# Nanobody substitutions against an Actinomycetes TrkA domain protein

Target, the TrkA domain protein: MGHGIKVTELFGIGTKYEIACSRQQRLAVVHLKDGRRELYAFEAGGNADEPSAVIHLDEEEARRVAAVLLGTYFQD

Starting nanobody, numbered sequentially along the chain: QLQLVESGGGLVQAGGSMRLSCAASGTIGLYPMGWHRQAPGKQRELVAKIFRGITVYDDSVKGRFTISRDNTKNTVYLQMNSLKVEDTAVYYCAATFVFAGSEIYWGQGTQVTVSS

Co-folded model of the target and the binder:
């Protein structure tokens, strides 16, 4: 239902989200059942099986990244 | 293109043990890997899968089967203990793409036959 987001269930393991970005780039996020996240970046024209970057995030790090991306991060 | 080759199948007596291996033609660290089986006249069903240390087992094999992977050898294993006649099937190694859709790469299969 998320237009522009492809959601794939990795049964028993987690959920994969794929987001087509501008300039033919892609992001993928794998949300593991144990709370870990993996963020994958793909450059335009790159191999679909070879992300240009893999970032491992725990739940709190993912929340900080999300807040910064949305512009809702506030530091006292 | 990832290619998968199973080995280790054969004939075993009920109660026995057997270890299946699946050699991959390339790096498997980015793939959820698994084993499926198909008994005569039945649909292919999931036996076990593993990704990033998370394992999933079909209820019928929990406590008896253990999936593991060695990313440095690009190999996935299925240790099968306390085998039952009902475990008789062709066992297939499988790899699922994380990024390029929902395609599953399958091996050719290896026969496991458990005799009473």
């Amino acid at each position: 239902m998320g237009h522009g987001i492809k959601v794939t269930e990795l049964f028993g393991i987690g959920t994969k989200y794929e987001i087509a970005c501008s300039r033919q780039q892609r992001l993928a996020v794998v949300h593991l059942k144990d709370g870990r996240r993996e963020l994958y970046a793909f450059e335009a024209g790159g191999n679909a099986d070879e992300p240009s970057a893999v970032i491992h995030l725990d739940e709190e790090e993912a929340r900080r990244v999300a807040a910064v991306l949305l512009g809702t991060y506030f530091q006292d | 293109q990832l290619q998968l080759v199973e080995s280790g199948g054969g004939l075993v007596q009920a109660g026995g043990s057997m270890r299946l291996s699946c050699a991959a033609s390339g790096t498997i660290g980015l793939y959820p890997m698994g084993w499926h089986r198909q008994a005569p006249g039945k649909q292919r069903e999931l036996v076990a899968k593993i990704f990033r240390g998370i394992t999933v087992y079909d209820d019928s094999v929990k406590g008896r089967f253990t999936i593991s992977r060695d990313n440095t050898k690009n190999t996935v294993y299925l240790q099968m203990n306390s085998l039952k006649v009902e475990d008789t099937a062709v066992y297939y190694c499988a790899a699922t793409f994380v990024f390029a859709g929902s395609e599953i790469y399958w091996g050719q299969g290896t026969q496991v036959t458990v005799s009473s």

All structures and binding outcomes here were computed, and none was measured experimentally.

## Phe51Ile, Arg52Asp and Gly101Tyr

If Phe51Ile, Arg52Asp and Gly101Tyr were made, binding would probably be compromised. In the starting CDR2, Phe51 lay against target Ile13 and Leu32, while Arg52 formed a salt bridge with target Glu38. The candidate could not be placed reliably, so repulsion between Asp52 and that glutamate was only a possible cause. The start remained the running best.

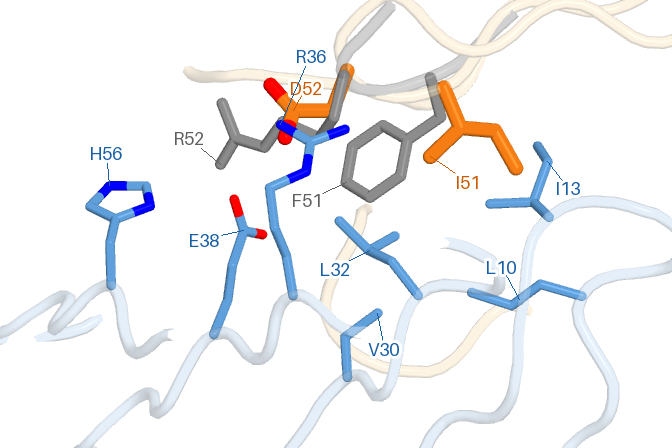
Arg52Asp and Phe51Ile overlaid on the earlier pose near target Ile13, Leu32 and Glu38, with old side chains gray, new ones orange and target residues blue. Throughout, dashed lines are the polar contacts of just the one model drawn; the text follows the consensus of the predictions, so the two can differ.

## Lys49Val

Our calculations indicated that Lys49Val favored complex formation. This CDR2 position lost a hydrogen bond to the backbone of target Phe11 but still touched target Phe11 and Ile13, and binder His36 and Thr96 also reached Phe11. A compact, uncharged side chain may have suited this hydrophobic patch in this context. The substitution was carried forward.

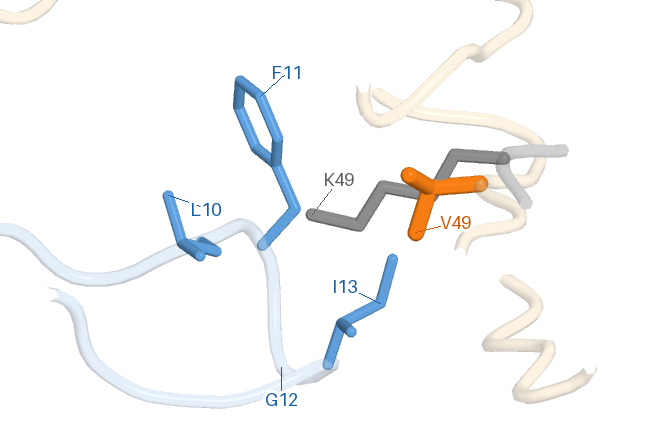
Lys49Val beside target Phe11 and Ile13.

## Pro32Trp and Phe99Val

The predicted outcome for Pro32Trp with Phe99Val, against the running best, was a loss. Trp32 in CDR1 reached target Leu10 and Ile13, but binder His36 and Thr96 left target Phe11. In CDR3, the smaller Val99 kept target Tyr40 and Phe42, trading Asp49 and Pro51 for Ala28. Either substitution could have been responsible, and both were dropped.

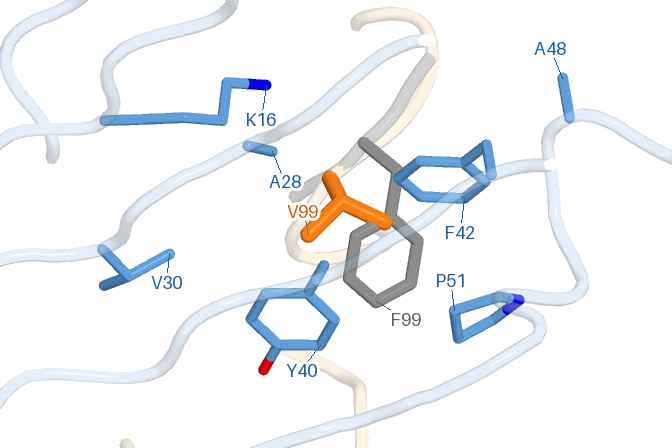
Phe99Val among target Ala28, Tyr40, Phe42 and Pro51.

## Phe97Asn and Gly101Ser

The computed effect of Phe97Asn with Gly101Ser on binding was roughly neutral. In CDR3, Asn97 replaced ring packing against target Asp49 with a hydrogen bond, while both positions lost backbone hydrogen bonds to target Lys16. These changes may have offset each other, and the running best stood.

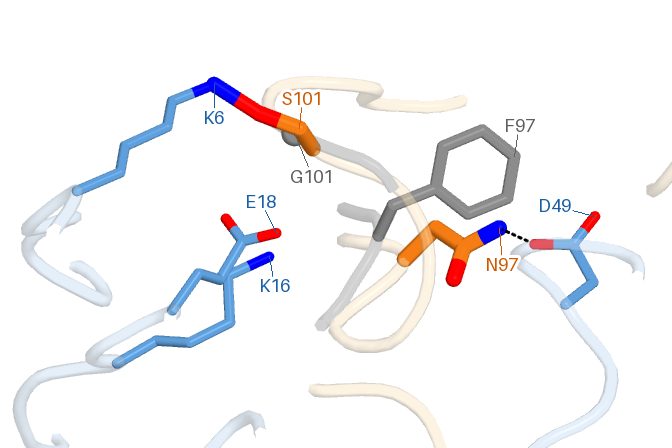
Phe97Asn and Gly101Ser near target Lys16 and Asp49.

## Val49Met and Phe97Asp

Val49Met and Phe97Asp, applied together, yielded a binder predicted to be looser. Met49 touched target Phe11 and Ile13 just as valine had, whereas Asp97 brought a negative charge close to target Asp49. Repulsion seemed the likelier cause, although it was not isolated. Neither substitution was kept.

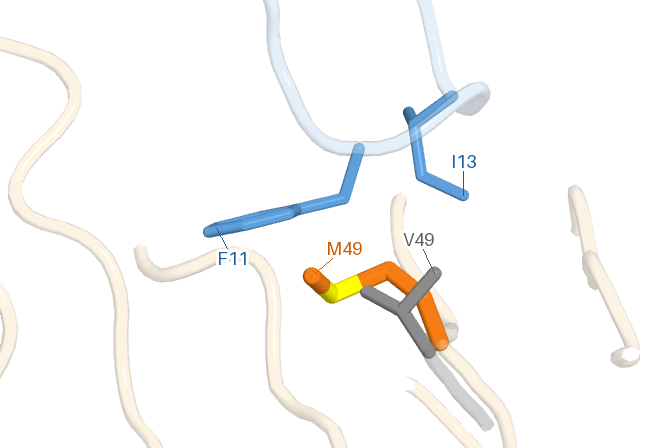
Val49Met beside target Phe11 and Ile13.

## Phe97Pro and Ile104Asp

Phe97Pro with Ile104Asp was worth a look, because it hardly moved predicted binding. Pro97 drew away from target Lys16 and Asp49, and Asp104 in CDR3 only grazed target Phe11, where isoleucine had packed. The contacts did not explain why these losses were tolerated. The running best was unchanged.

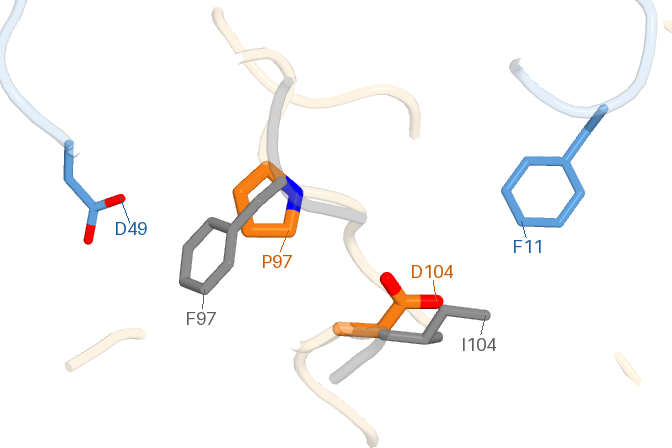
Phe97Pro and Ile104Asp with target Phe11 and Asp49.

## Val49Ile, Phe51Tyr and Phe99Trp

If Val49Ile, Phe51Tyr and Phe99Trp were made, binding would probably be much the same. Ile49 kept valine's contacts, Tyr51 added hydrogen bonds to target Glu38 and Tyr40, and Trp99 bonded to the backbone of target Asp49. Perhaps cancelling these gains, binder Arg52 lost its bond to target Tyr40 and approached the positively charged target Arg36. The candidate was set aside.

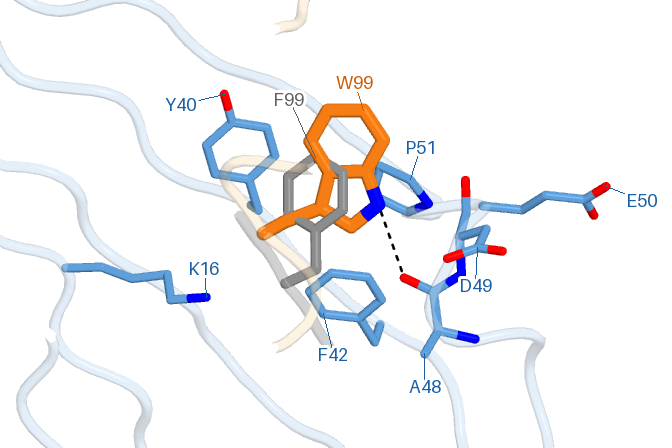
Phe99Trp among target Tyr40, Phe42, Asp49 and Pro51.

## Pro32Ile and Thr96Tyr

Our calculations indicated that Pro32Ile with Thr96Tyr favored complex formation. Pro32 had only brushed target Ile13, whereas Ile32 rested on target Leu10 and Phe11. Tyr96 in CDR3 retained threonine's contact with target Phe11. Fuller coverage of this hydrophobic patch plausibly outweighed hydrogen bonds lost elsewhere. Both substitutions entered the running best.

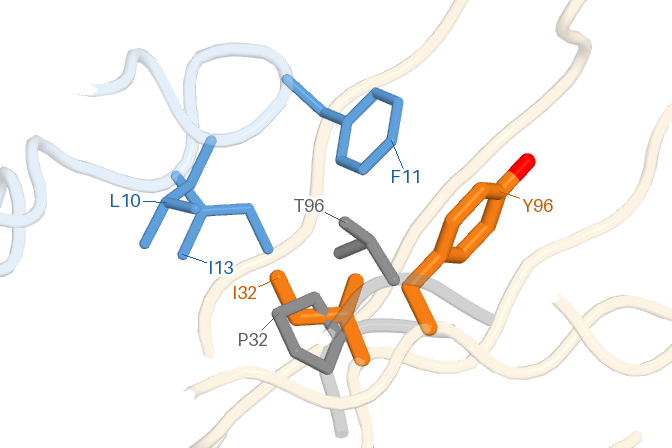
Thr96Tyr and Pro32Ile near target Leu10, Phe11 and Ile13.

## Val56Ala, Phe97Arg and Phe99Pro

The predicted outcome for Val56Ala, Phe97Arg and Phe99Pro, against the running best, was a gain. Arg97 formed a salt bridge with target Glu50 and a hydrogen bond to the backbone of target Asp49, a plausible match for this acidic loop. Pro99 preserved packing with target Tyr40, Phe42 and Pro51 and may have stiffened CDR3. Ala56 in CDR2 lost touch with target Ile13. All three were carried forward, their separate contributions unknown.

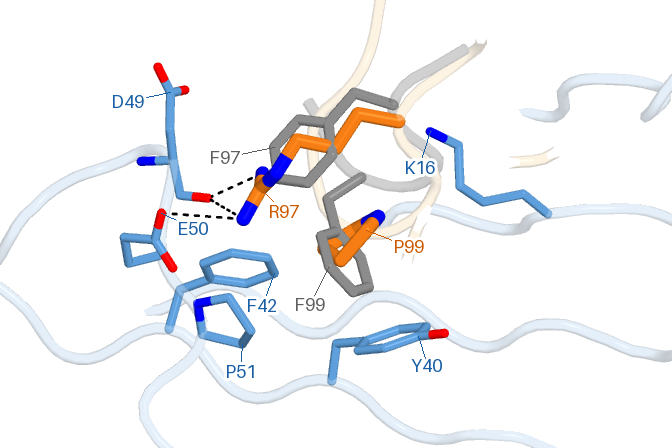
Phe99Pro and Phe97Arg near target Tyr40, Phe42, Asp49 and Glu50.

## Val49Lys and Arg97Asn

The computed effect of Val49Lys with Arg97Asn on binding was about neutral. Lys49 regained its bond to the backbone of target Phe11, though packing around that residue thinned. Asn97 still bonded to the backbone of target Asp49 but lacked the salt bridge. Neither Val49 nor Arg97 therefore appeared indispensable here, but both stayed in the running best.

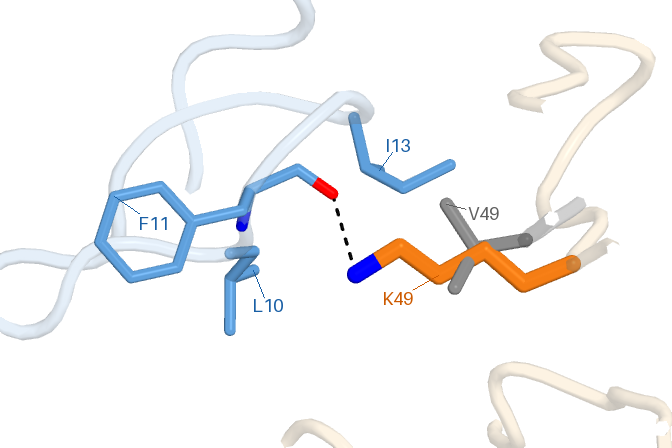
Val49Lys beside target Leu10, Phe11 and Ile13.

## Arg52Tyr, Val98Ile and Gly101Ser

Arg52Tyr, Val98Ile and Gly101Ser, applied together, yielded a binder predicted to be far looser. Tyr52 gave up arginine's salt bridge with target Glu38, packing against target Leu32 and backbone bond to target Arg36. Ile98 in CDR3 kept valine's contacts, while Ser101 lost a backbone bond to target Lys16. Position 52 was the leading suspect, and nothing was kept.

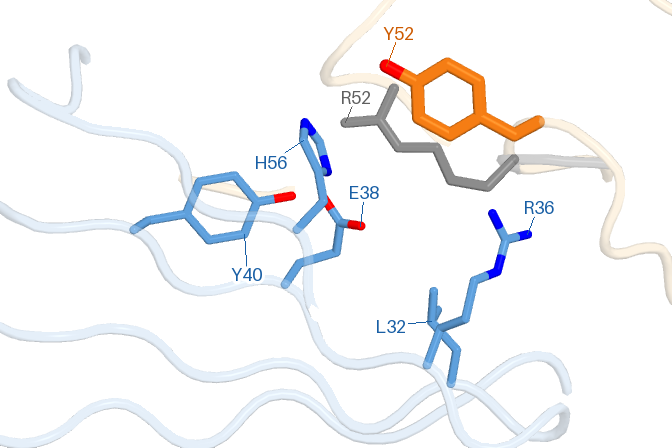
Arg52Tyr near target Leu32, Arg36 and Glu38.

## Arg97Lys and Pro99Leu

Arg97Lys with Pro99Leu merited a look, because it sharply impaired predicted binding. Lys97 paired with target Asp49 instead of Glu50, and Leu99 lost target Phe42. Binder Tyr96 also let go of target Leu10 and Lys16, suggesting a wider disturbance of CDR3 despite the conserved charge. The candidate was dropped.

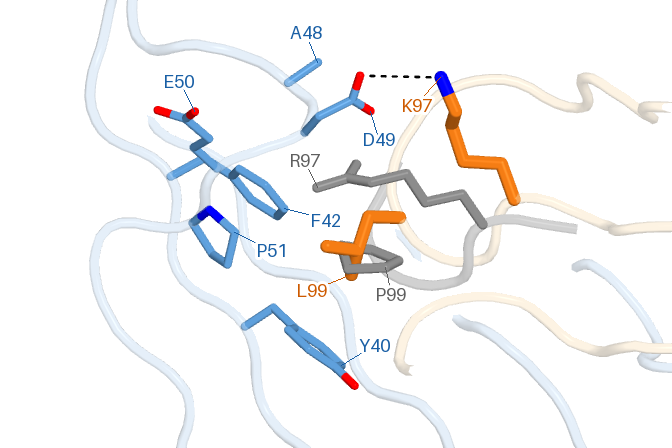
Pro99Leu and Arg97Lys near target Phe42, Asp49 and Glu50.

## Ile54Leu and Pro99Ser

If Ile54Leu and Pro99Ser were made, binding would probably suffer. Leu54 in CDR2 retained isoleucine's contacts with target Ile13 and Leu32 through Asp34. Ser99 exchanged packing against target Pro51 for a bond to the backbone of target Ala48, and binder Arg97 switched its salt bridge from target Glu50 to Asp49. Losing proline may have shifted the loop. The running best stood.

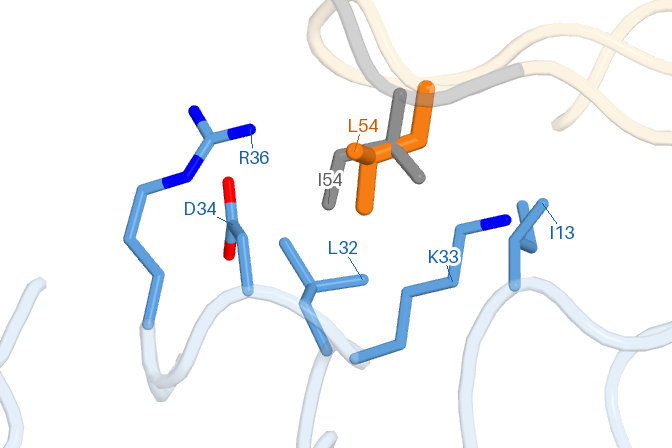
Ile54Leu beside target Ile13, Leu32, Lys33 and Asp34.

## Leu30Ile, Arg52Asn and Pro99Glu

Our calculations indicated that Leu30Ile, Arg52Asn and Pro99Glu strongly disfavored complex formation. Position 30 in CDR1 was peripheral before and after. Asn52 offered target Glu38 a hydrogen bond in place of a salt bridge, Glu99 lost target Phe42, and binder Arg97 no longer paired with target Glu50. A poorer charge match to these acidic sites probably contributed. None was retained.

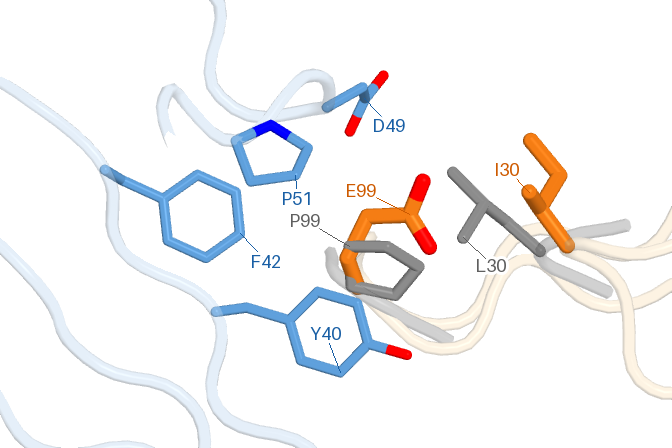
Pro99Glu and Leu30Ile with target Tyr40, Phe42, Asp49 and Pro51.

## Phe51Tyr and Ala56Val

The predicted outcome for Phe51Tyr with Ala56Val, against the running best, was a gain. Tyr51 kept the ring's packing and added hydrogen bonds to target Glu38 and Tyr40. The restored Val56 reached target Ile13 again, as did binder Val49. Tyr51 had earlier appeared in a neutral candidate, so its hydroxyl could not take sole credit. Both substitutions were carried forward.

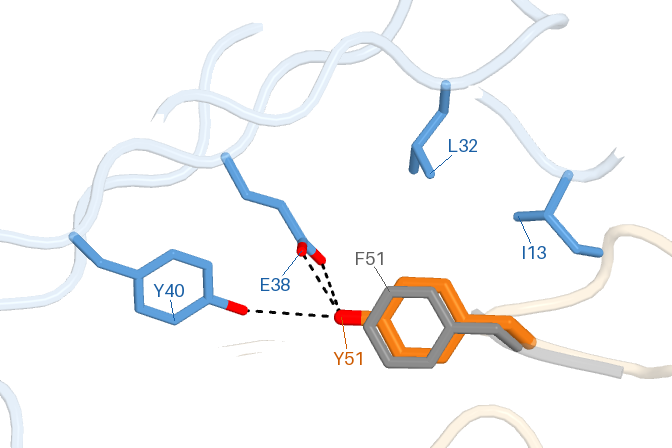
Phe51Tyr among target Ile13, Leu32, Glu38 and Tyr40.

## Val98Tyr

The computed effect of Val98Tyr on binding was strongly negative. Tyr98 reached target Val30, Tyr40 and Glu38 but lost valine's backbone bond to target Lys16. Binder Tyr96 parted from target Leu10 and Lys16, and binder Pro99 from target Pro51. The bulky ring apparently gained its contacts by displacing its neighbors, and it was not kept.

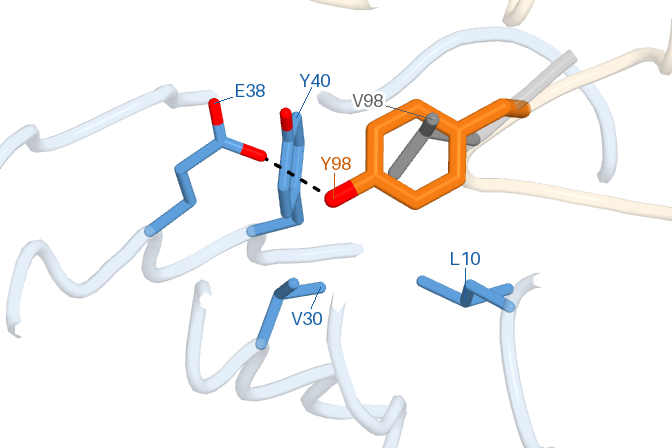
Val98Tyr near target Leu10, Val30, Glu38 and Tyr40.

## The resulting design

The overall best carried Pro32Ile, Lys49Val, Phe51Tyr, Thr96Tyr, Phe97Arg and Phe99Pro, and was predicted to bind far better than the start.

Its sequence: QLQLVESGGGLVQAGGSMRLSCAASGTIGLYIMGWHRQAPGKQRELVAVIYRGITVYDDSVKGRFTISRDNTKNTVYLQMNSLKVEDTAVYYCAAYRVPAGSEIYWGQGTQVTVSS

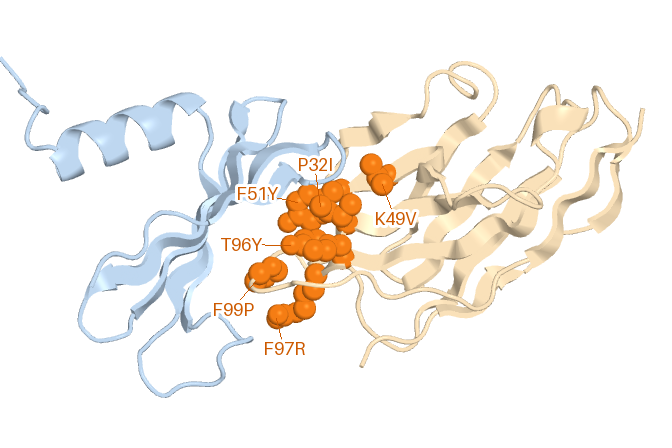
The final complex, with the target pale blue, the binder pale orange and side chains that differ from the start as orange spheres.

The predictions favored hydrophobic cover over target Leu10 through Ile13, supplied by binder Ile32, Val49, Ile54, Val56 and Tyr96. Near target Glu38, they favored an aromatic ring at binder position 51 and a salt-bridging arginine at 52. Every candidate that replaced this arginine fared worse, although each carried other substitutions too.

In CDR3, they favored a compact Val98 with its backbone bonded to target Lys16, and Pro99 against target Tyr40 and Pro51, with aromatic rings also workable at 99. Binder position 97 was permissive, with arginine suiting the target's acidic loop. The predictions argued most directly against tyrosine at 98. Less directly, since other substitutions came along, they argued against aspartate at 52 or 97 and against valine, leucine, serine or glutamate at 99.